The starting design was a 76-residue minibinder that rested its third and fourth helices against NosL, a nitrous oxide reductase accessory protein from Campylobacterota. All the structures and binding effects described here were computed, not measured.

Target sequence: MKKTILSLLLCSGIGIAGTSFNTKVLLLDQNASDPVYQLPLKKYEKWLCEAELKNKKKVQFVSVKAMMQAYQHQEYFIKHHLLPTGIKTMYVQDFISGQRVDATKAVYVFGSRVNGPHGDDLIPFVSEENAKLFMMKHGGTKILPFSKLSKGLIRYLDM

Starting binder: MRERLRRNFPRMREIYARYLRRHRVGEDEELERLIRAFERDPNEETFRRVMRAFMHLLVQADDDELIDELAALPPN

Structure prediction before any mutation:
């Protein structure tokens, strides 16, 4: 039961890292631009959002507002060849940790002092706890669930 | 441009009256201050500040209907 087995047990114990193997992140397409605002993705890495399309391809956006404009107006974007097909699943990344999360399960800070890539925007988090930590430094009016990201709210942000 | 803002201001005021009645709240001191600032100097910036303050109140109240109505006011 040599040093090797003890080392493996310690690695397995520390292989709580196995739980870190389940941590998912968005992978930036360094050379792509956002289809909504035509902004380069690499300039705004912390803001990155991604949609998986019905054809299983992926499209990336500079921010939550950008992705929501495409999502809420899919027929327009498809008709004008800005999206090849409809959106199946949407992902955001926690603005503090960078952890990927399903956009429908994230929470969003509205009304902070932080401006997005194309003006006022929403800032996503995996949890209300992270959103509150952000708001302590940067302000914010309210933490919103995905269901409150209405067309009216998104239109206001783009004014 | 200023004429459009003056047309939209009464519409914003109607939405605000509905907000106050619906939510049974008193006038918001900051919004009232910004409204007076707009009335003294009507321009894009003073109107934008009113719209922002009011949108924040509507979001805090979770009033999706009034959010949509306020966001639908024509900018130009």
């Amino acid at each position: 039961m040599k040093k090797t087995i003890l080392s493996l047990l310690l690695c397995s114990g520390i292989g709580i890292a196995g739980t870190s193997f389940n941590t998912k992140v968005l992978l930036l397409d360094q050379n792509a631009s956002d289809p909504v605002y035509q902004l380069p993705l690499k300039k705004y890495e912390k803001w990155l959002c991604e949609a998986e399309l019905k054809n299983k391809k992926k499209v990336q956006f500079v921010s939550v507002k950008a992705m929501m404009q495409a999502y809420q107006h899919q027929e327009y974007f498809i008709k004008h060849h800005l999206l090849p097909t409809g959106i199946k699943t949407m992902y955001v990344q926690d603005f503090i940790s960078g952890q990927r999360v399903d956009a429908t399960k994230a929470v969003y800070v509205f009304g902070s002092r932080v401006n997005g890539p194309h003006g006022d925007d929403l800032i996503p988090f995996v949890s209300e706890e992270n959103a509150k930590l952000f708001m302590m430094k940067h302000g914010g009016t309210k933490i919103l669930p995905f269901s409150k990201l209405s067309k009216g709210l998104i239109r206001y942000l783009d004014m | 441009m200023r004429e459009r803002l003056r047309r939209n201001f009464p519409r914003m005021r109607e939405i605000y009256a509905r907000y106050l009645r619906r939510h049974r709240v008193g006038e918001d001191e900051e919004l009232e201050r910004l409204i007076r600032a707009f009335e003294r100097d009507p321009n894009e910036e003073t109107f934008r500040r009113v719209m922002r303050a009011f949108m924040h109140l509507l979001v805090q109240a979770d009033d999706d209907e009034l959010i949509d109505e306020l966001a639908a006011l024509p900018p130009n």

On helix 3, the binder's M55 lay against the target's Y156, H56 touched F110 and G111 and hydrogen-bonded to T141, V59 nestled among F110, K142 and L144, and Q60 made a backbone hydrogen bond with K142. On helix 4, D64 formed a salt bridge with K148, I67 met L153, D68 hydrogen-bonded to the backbone of G152, and A71 contacted G152 and R155. Throughout, residues numbered above 100 are the target's and the rest are the binder's.

Once M55D, D62E and A71L were introduced, predicted binding fell far below that of the starting design. The mutant had no reliable placement, leaving no contacts to compare. A carboxylate would plausibly be a poor replacement for methionine beside the ring of Y156.

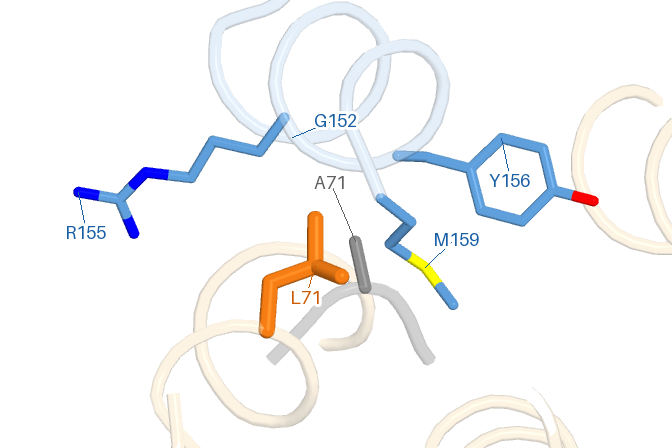
A71L near target G152, R155, Y156 and M159, with the old side chain gray, the new one orange and target residues blue. Only one of the repeated predictions is pictured each time, with dashes for its possible hydrogen bonds; some don't hold up in repeat predictions, and the text doesn't count them.

The M55W and L73W mutant was also modelled as a far worse binder than the start. W55 spread across G152, L153 and Y156, while W73 found no lasting partner. I67 lost L153 and D68 lost its bond to G152, suggesting that the bulky indole crowded helix 4.

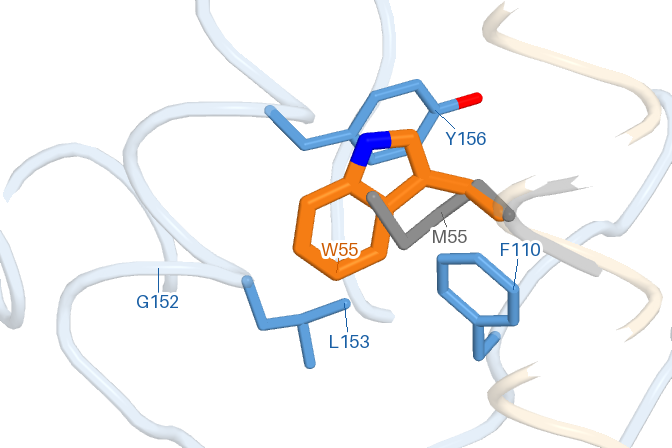
M55W with target F110, G152, L153 and Y156.

Carrying M55V and D64M, the binder was predicted to bind better, and this became the best design so far. Valine kept the contact with Y156, methionine traded the K148 salt bridge for packing against that lysine, and I67 gained G152. A compact valine may have let helix 4 settle, or methionine may have suited lysine's hydrocarbon stem.

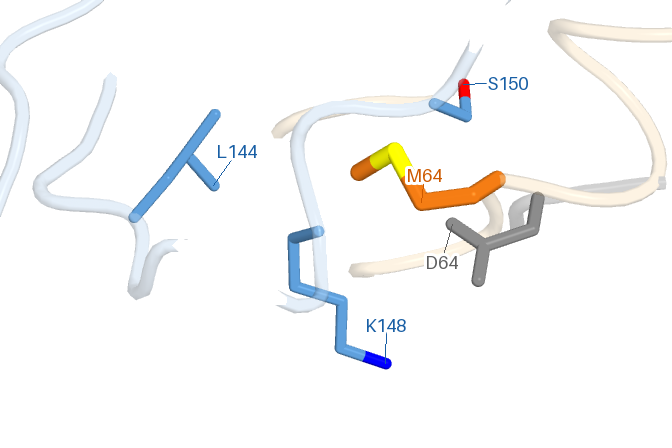
D64M with target L144, K148 and S150.

As a result of H56Y, Q60R and M64H, computed affinity dropped sharply from that new level. Y56 hydrogen-bonded to D120 in place of T141, position 60 lost its backbone bond with K142, and H64 only grazed K148. The longer tyrosine may have shifted helix 3 along the target strand carrying T141 and K142.

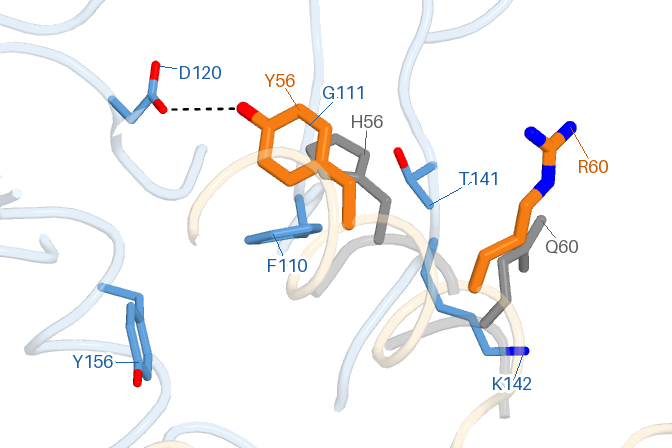
H56Y and Q60R with target F110, D120, T141 and K142.

Checked in silico, R52Q, V59A and D68E looked like a downgrade. Q52 remained peripheral, and E68 kept the G152 bond but exchanged a hydrogen bond to S150 for contact with K151. Alanine at 59 reached only F110, losing K142 and L144, which probably left that nonpolar site underfilled.

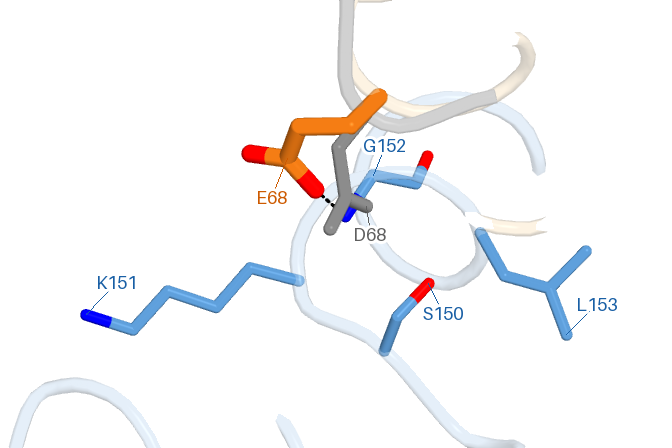
D68E with target S150, K151 and G152.

With R52K, Q60R and A71M in place, binding was expected to increase, and all three were carried forward. K52 and R60 behaved much like their predecessors. Methionine at 71 reached beyond G152 and R155 to Y156 and made a backbone hydrogen bond with R155. Fuller coverage of this target helix is the likeliest explanation, though A71M was not tested alone.

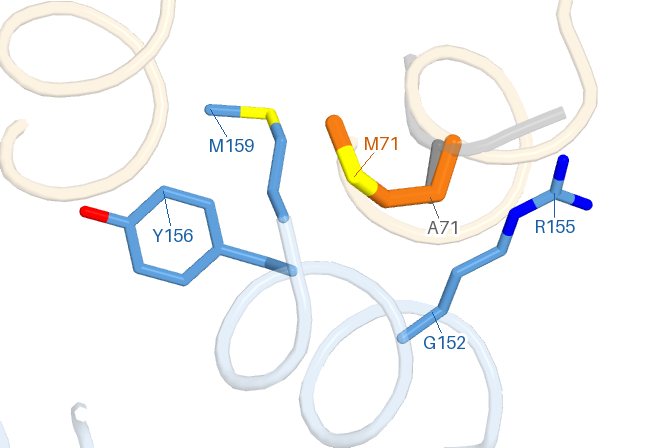
A71M with target G152, R155 and Y156.

The H56F, D62Y and A72E mutant was a worse predicted binder than the best design so far. Both new rings touched more of the target, while E72 stayed at the fringe of R155. However, the hydrogen bond from H56 to T141 and the salt bridge from D62 to K142 disappeared, and the new contacts apparently did not compensate.

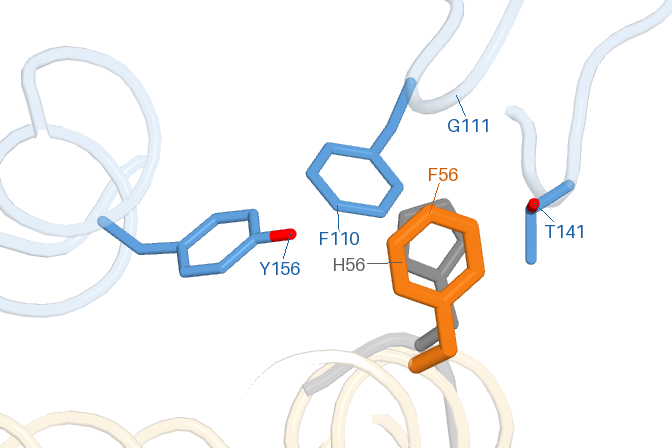
H56F with target F110, G111, T141 and Y156.

Bearing V55I, R60S, M71L and A72R, the binder bound far worse in the model. S60 kept the backbone bond but no longer lay against T141. Otherwise, I55 still met Y156, L71 added M159, and R72 hardly reached R155, so the contacts do not explain the size of the drop.

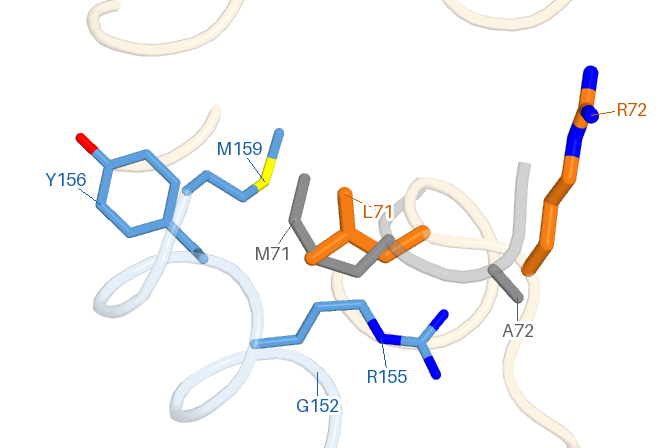
M71L and A72R with target G152, R155, Y156 and M159.

Following V59Q, R60D and D62Q, predicted affinity fell steeply, and no dependable bound structure emerged. Glutamine brought a polar amide to the site between F110 and L144, and position 62 lost the charge that had paired with K142. Either could have contributed, as could the new aspartate.

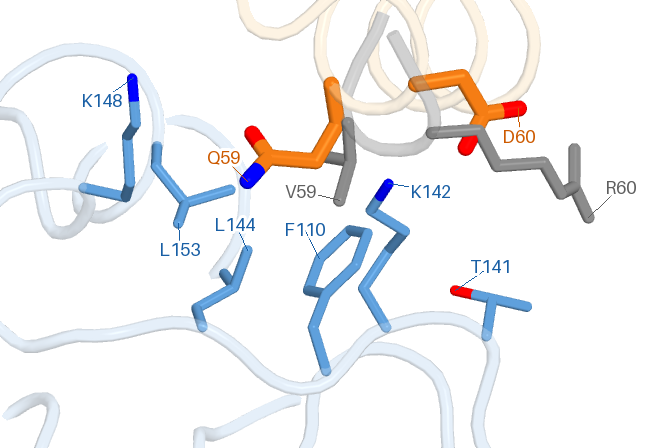
V59Q and R60D with target F110, T141, K142 and L144.

In the calculations, R49E and K52R looked like a wash and were not kept. Position 49 stayed clear of the target with either charge, and R52 leaned on Y156 where lysine had only brushed it. This edge of the interface seemed fairly tolerant.

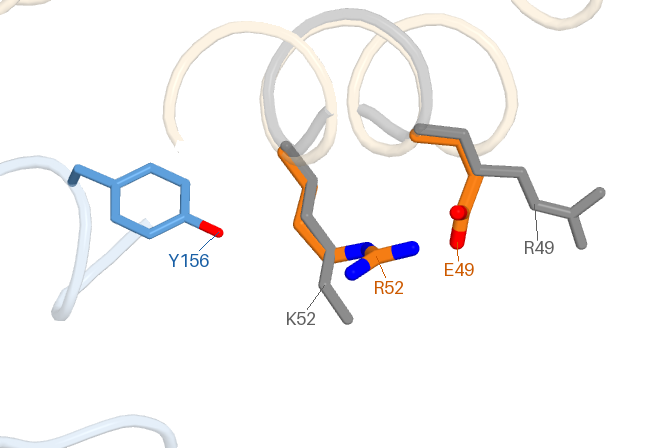
K52R and R49E with target Y156.

Once K52Y, V59Q and M64E were made, expected binding decreased greatly, and the binder could not be placed with confidence. Both mutants containing V59Q had now ended this way, which suggests that 59 needs a nonpolar side chain, although each carried other substitutions too.

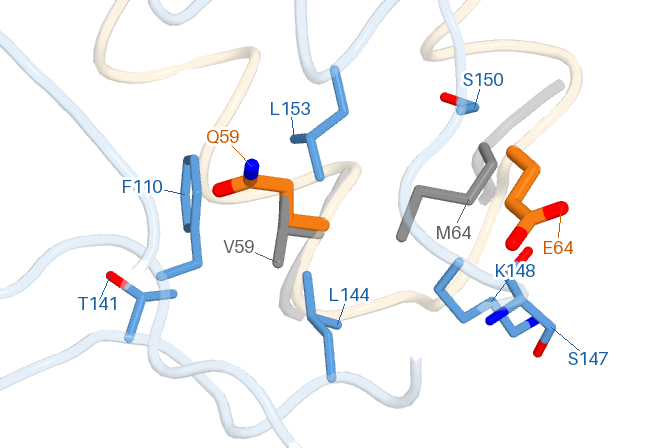
V59Q and M64E laid onto the earlier design's pose, with target F110, L144 and K148.

The R48V, K52E, V59I and D68E mutant was modelled as a weaker binder. V48 skimmed M159, E52 met Y156, and E68 preserved aspartate's hydrogen bonds. Isoleucine at 59 added L153 and a backbone bond with K142, but R60 and D62 lost their own bonds to that lysine. Even one extra carbon may have disturbed the local fit.

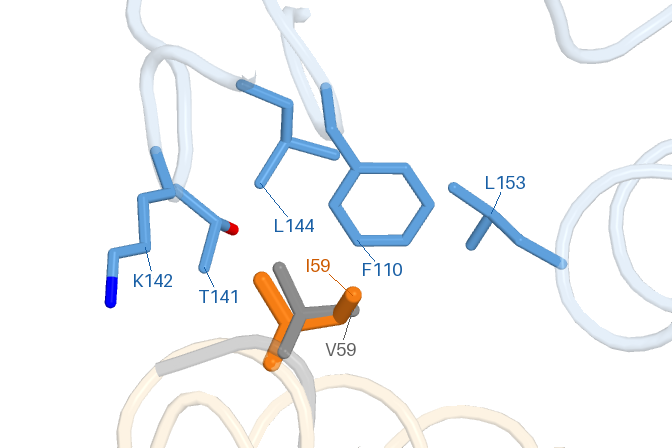
V59I with target F110, K142, L144 and L153.

Carrying V55A and D68T, the binder was predicted to bind far worse. Alanine still touched Y156, though it has less surface to offer. Threonine lost the hydrogen bonds to S150 and the G152 backbone. Aspartate probably suits this spot because its carboxylate can accept bonds from groups exposed at the start of the target helix.

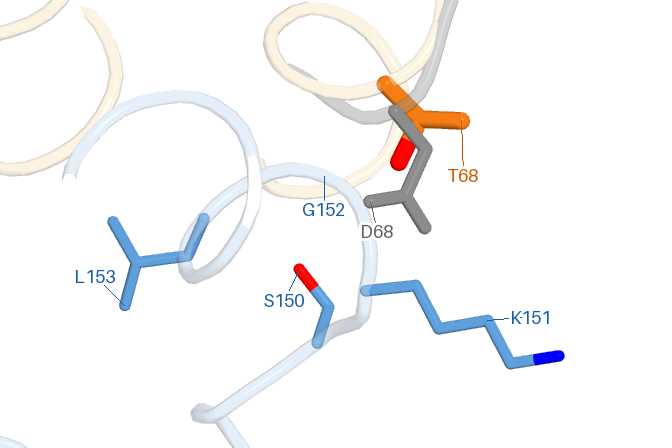
D68T with target S150, K151 and G152.

As a result of F9I, I35F, M51V and P75L, computed affinity increased, and this mutant became the best design so far. Unlike the methionine before it, V51 sat steadily against Y156 and M159. Nearby, R48 engaged M159 and K52 settled onto Y156, so the shorter side chain may have let this stretch of helix 3 approach. The other three substitutions made no lasting target contact, but could have helped through the fold.

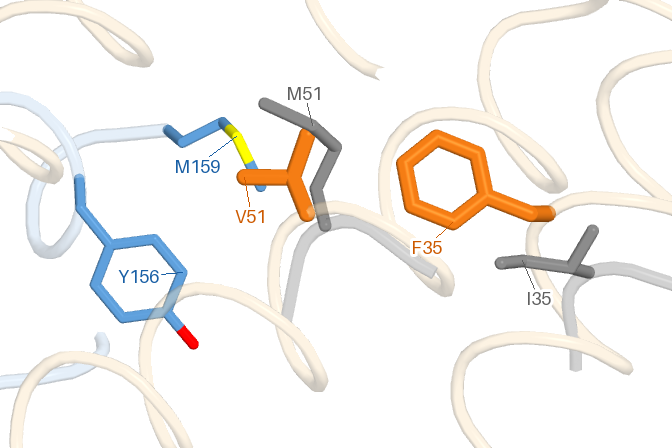
M51V and I35F with target Y156 and M159.

Checked computationally against this new best, V51H and I67E looked like a large downgrade. Histidine kept valine's partners, but glutamate at 67 gave up G152 and L153, and V59 lost L144. A charged group was probably ill suited to the nonpolar patch that isoleucine had covered.

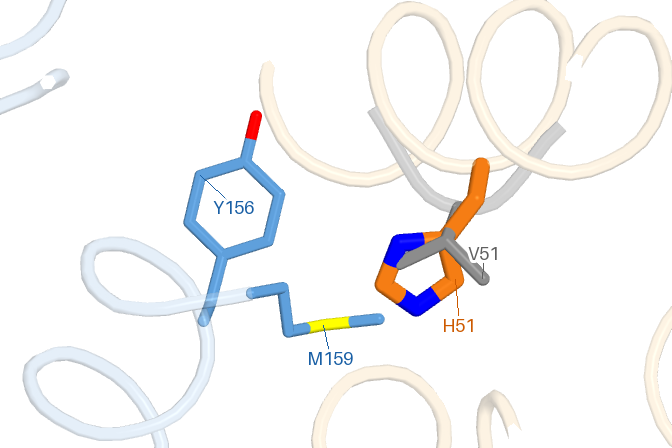
V51H with target Y156 and M159.

With R60M and D62S, binding was expected to stay about level, so the best design so far was unchanged. Methionine retained the T141 contact and the backbone bond with K142, while serine replaced the K142 salt bridge with a hydrogen bond. Neither charge seemed essential when the two were removed together.

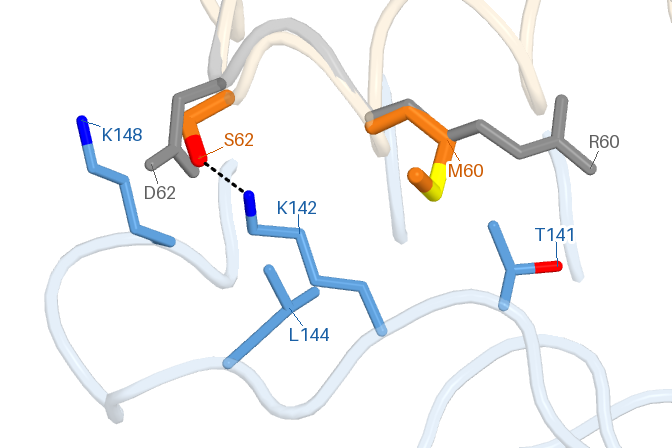
R60M and D62S with target T141 and K142.

The F47M, R60I and I67Q mutant was a poorer binder in the prediction. M47 and I60 reproduced the earlier contacts. Q67 stayed against G152 and L153 and added hydrogen bonds to their backbone and to S150, while M64 lost L144. The new bonds may not have repaid the cost of stripping water from an amide.

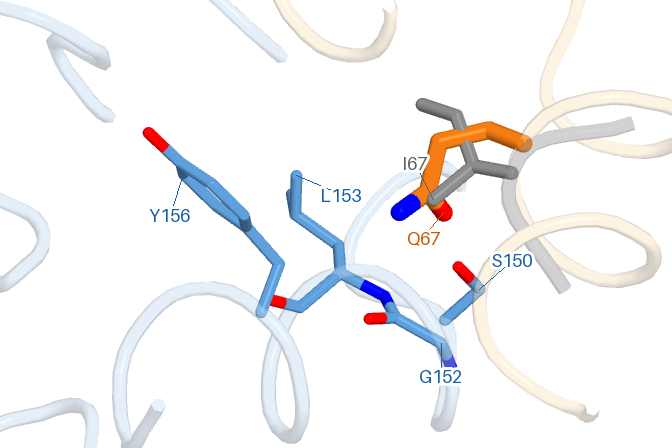
I67Q with target S150, G152 and L153.

Bearing H56Q, V59S and M71R, the binder was computed to bind far worse, with no trustworthy arrangement on the target. The old side chains had covered F110, L144 and the helix around Y156. Their polar or charged replacements probably weakened both halves of the interface at once.

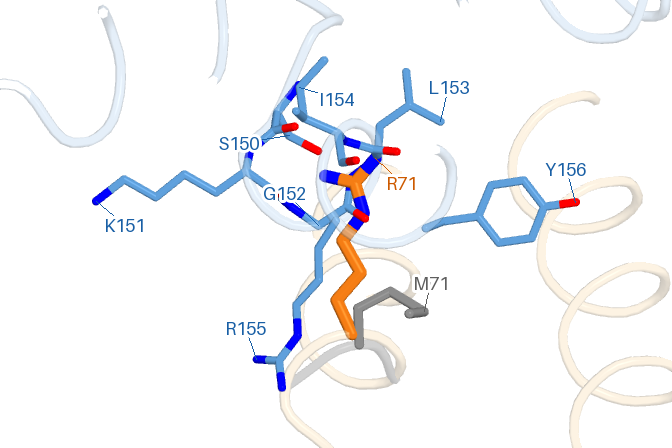
M71R laid onto the earlier design's pose, with target G152, R155 and Y156.

After K52P, R60W and M71I, predicted affinity decreased. All three positions kept their packing partners, but I71 lacked the backbone bond with R155, and both R48 and V51 let go of M159. Proline cannot donate a helical hydrogen bond and may have distorted that part of helix 3.

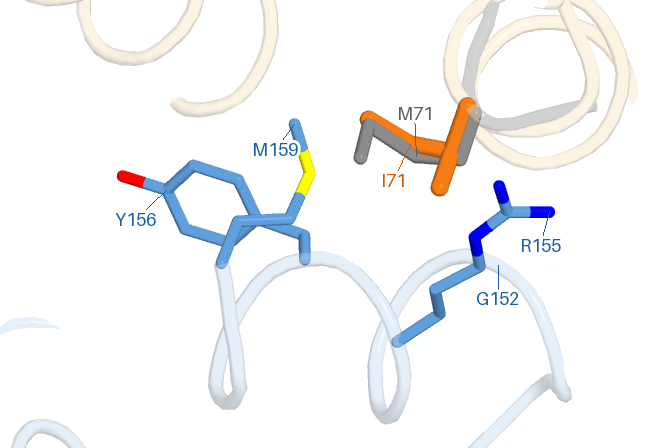
M71I with target G152, R155, Y156 and M159.

The best design overall combined M55V and D64M, then R52K, Q60R and A71M, and finally F9I, I35F, M51V and P75L. It was predicted to bind far better than the start, with a confidently modelled interface.

Final binder: MRERLRRNIPRMREIYARYLRRHRVGEDEELERLFRAFERDPNEETFRRVVKAFVHLLVRADDMELIDELMALPLN

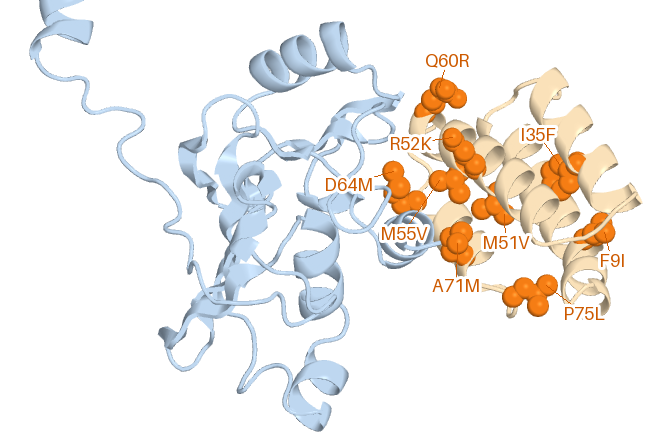
The final complex, with the target pale blue, the binder pale orange and side chains that differ from the start as orange spheres.

Because substitutions came in groups, the preferences of single positions are inferences. On helix 3, the predictions favor compact nonpolar side chains: valine at 51 and 55 against the target's Y156, and at 59 against F110 and L144. On helix 4 they favor isoleucine at 67 over G152 and L153, flanked by flexible methionines at 64, along K148, and at 71, across R155, Y156 and M159.

The favored polar links are H56 to T141, D68 to S150 and G152, and a partner for K142 at 62. Position 60 appears to accept either arginine or methionine while its contacts with T141 and K142 hold. The predictions argue against polar or charged groups at 59 and 67, bulky or very small residues at 55, proline within helix 3, and giving up established hydrogen bonds merely to touch more of the target.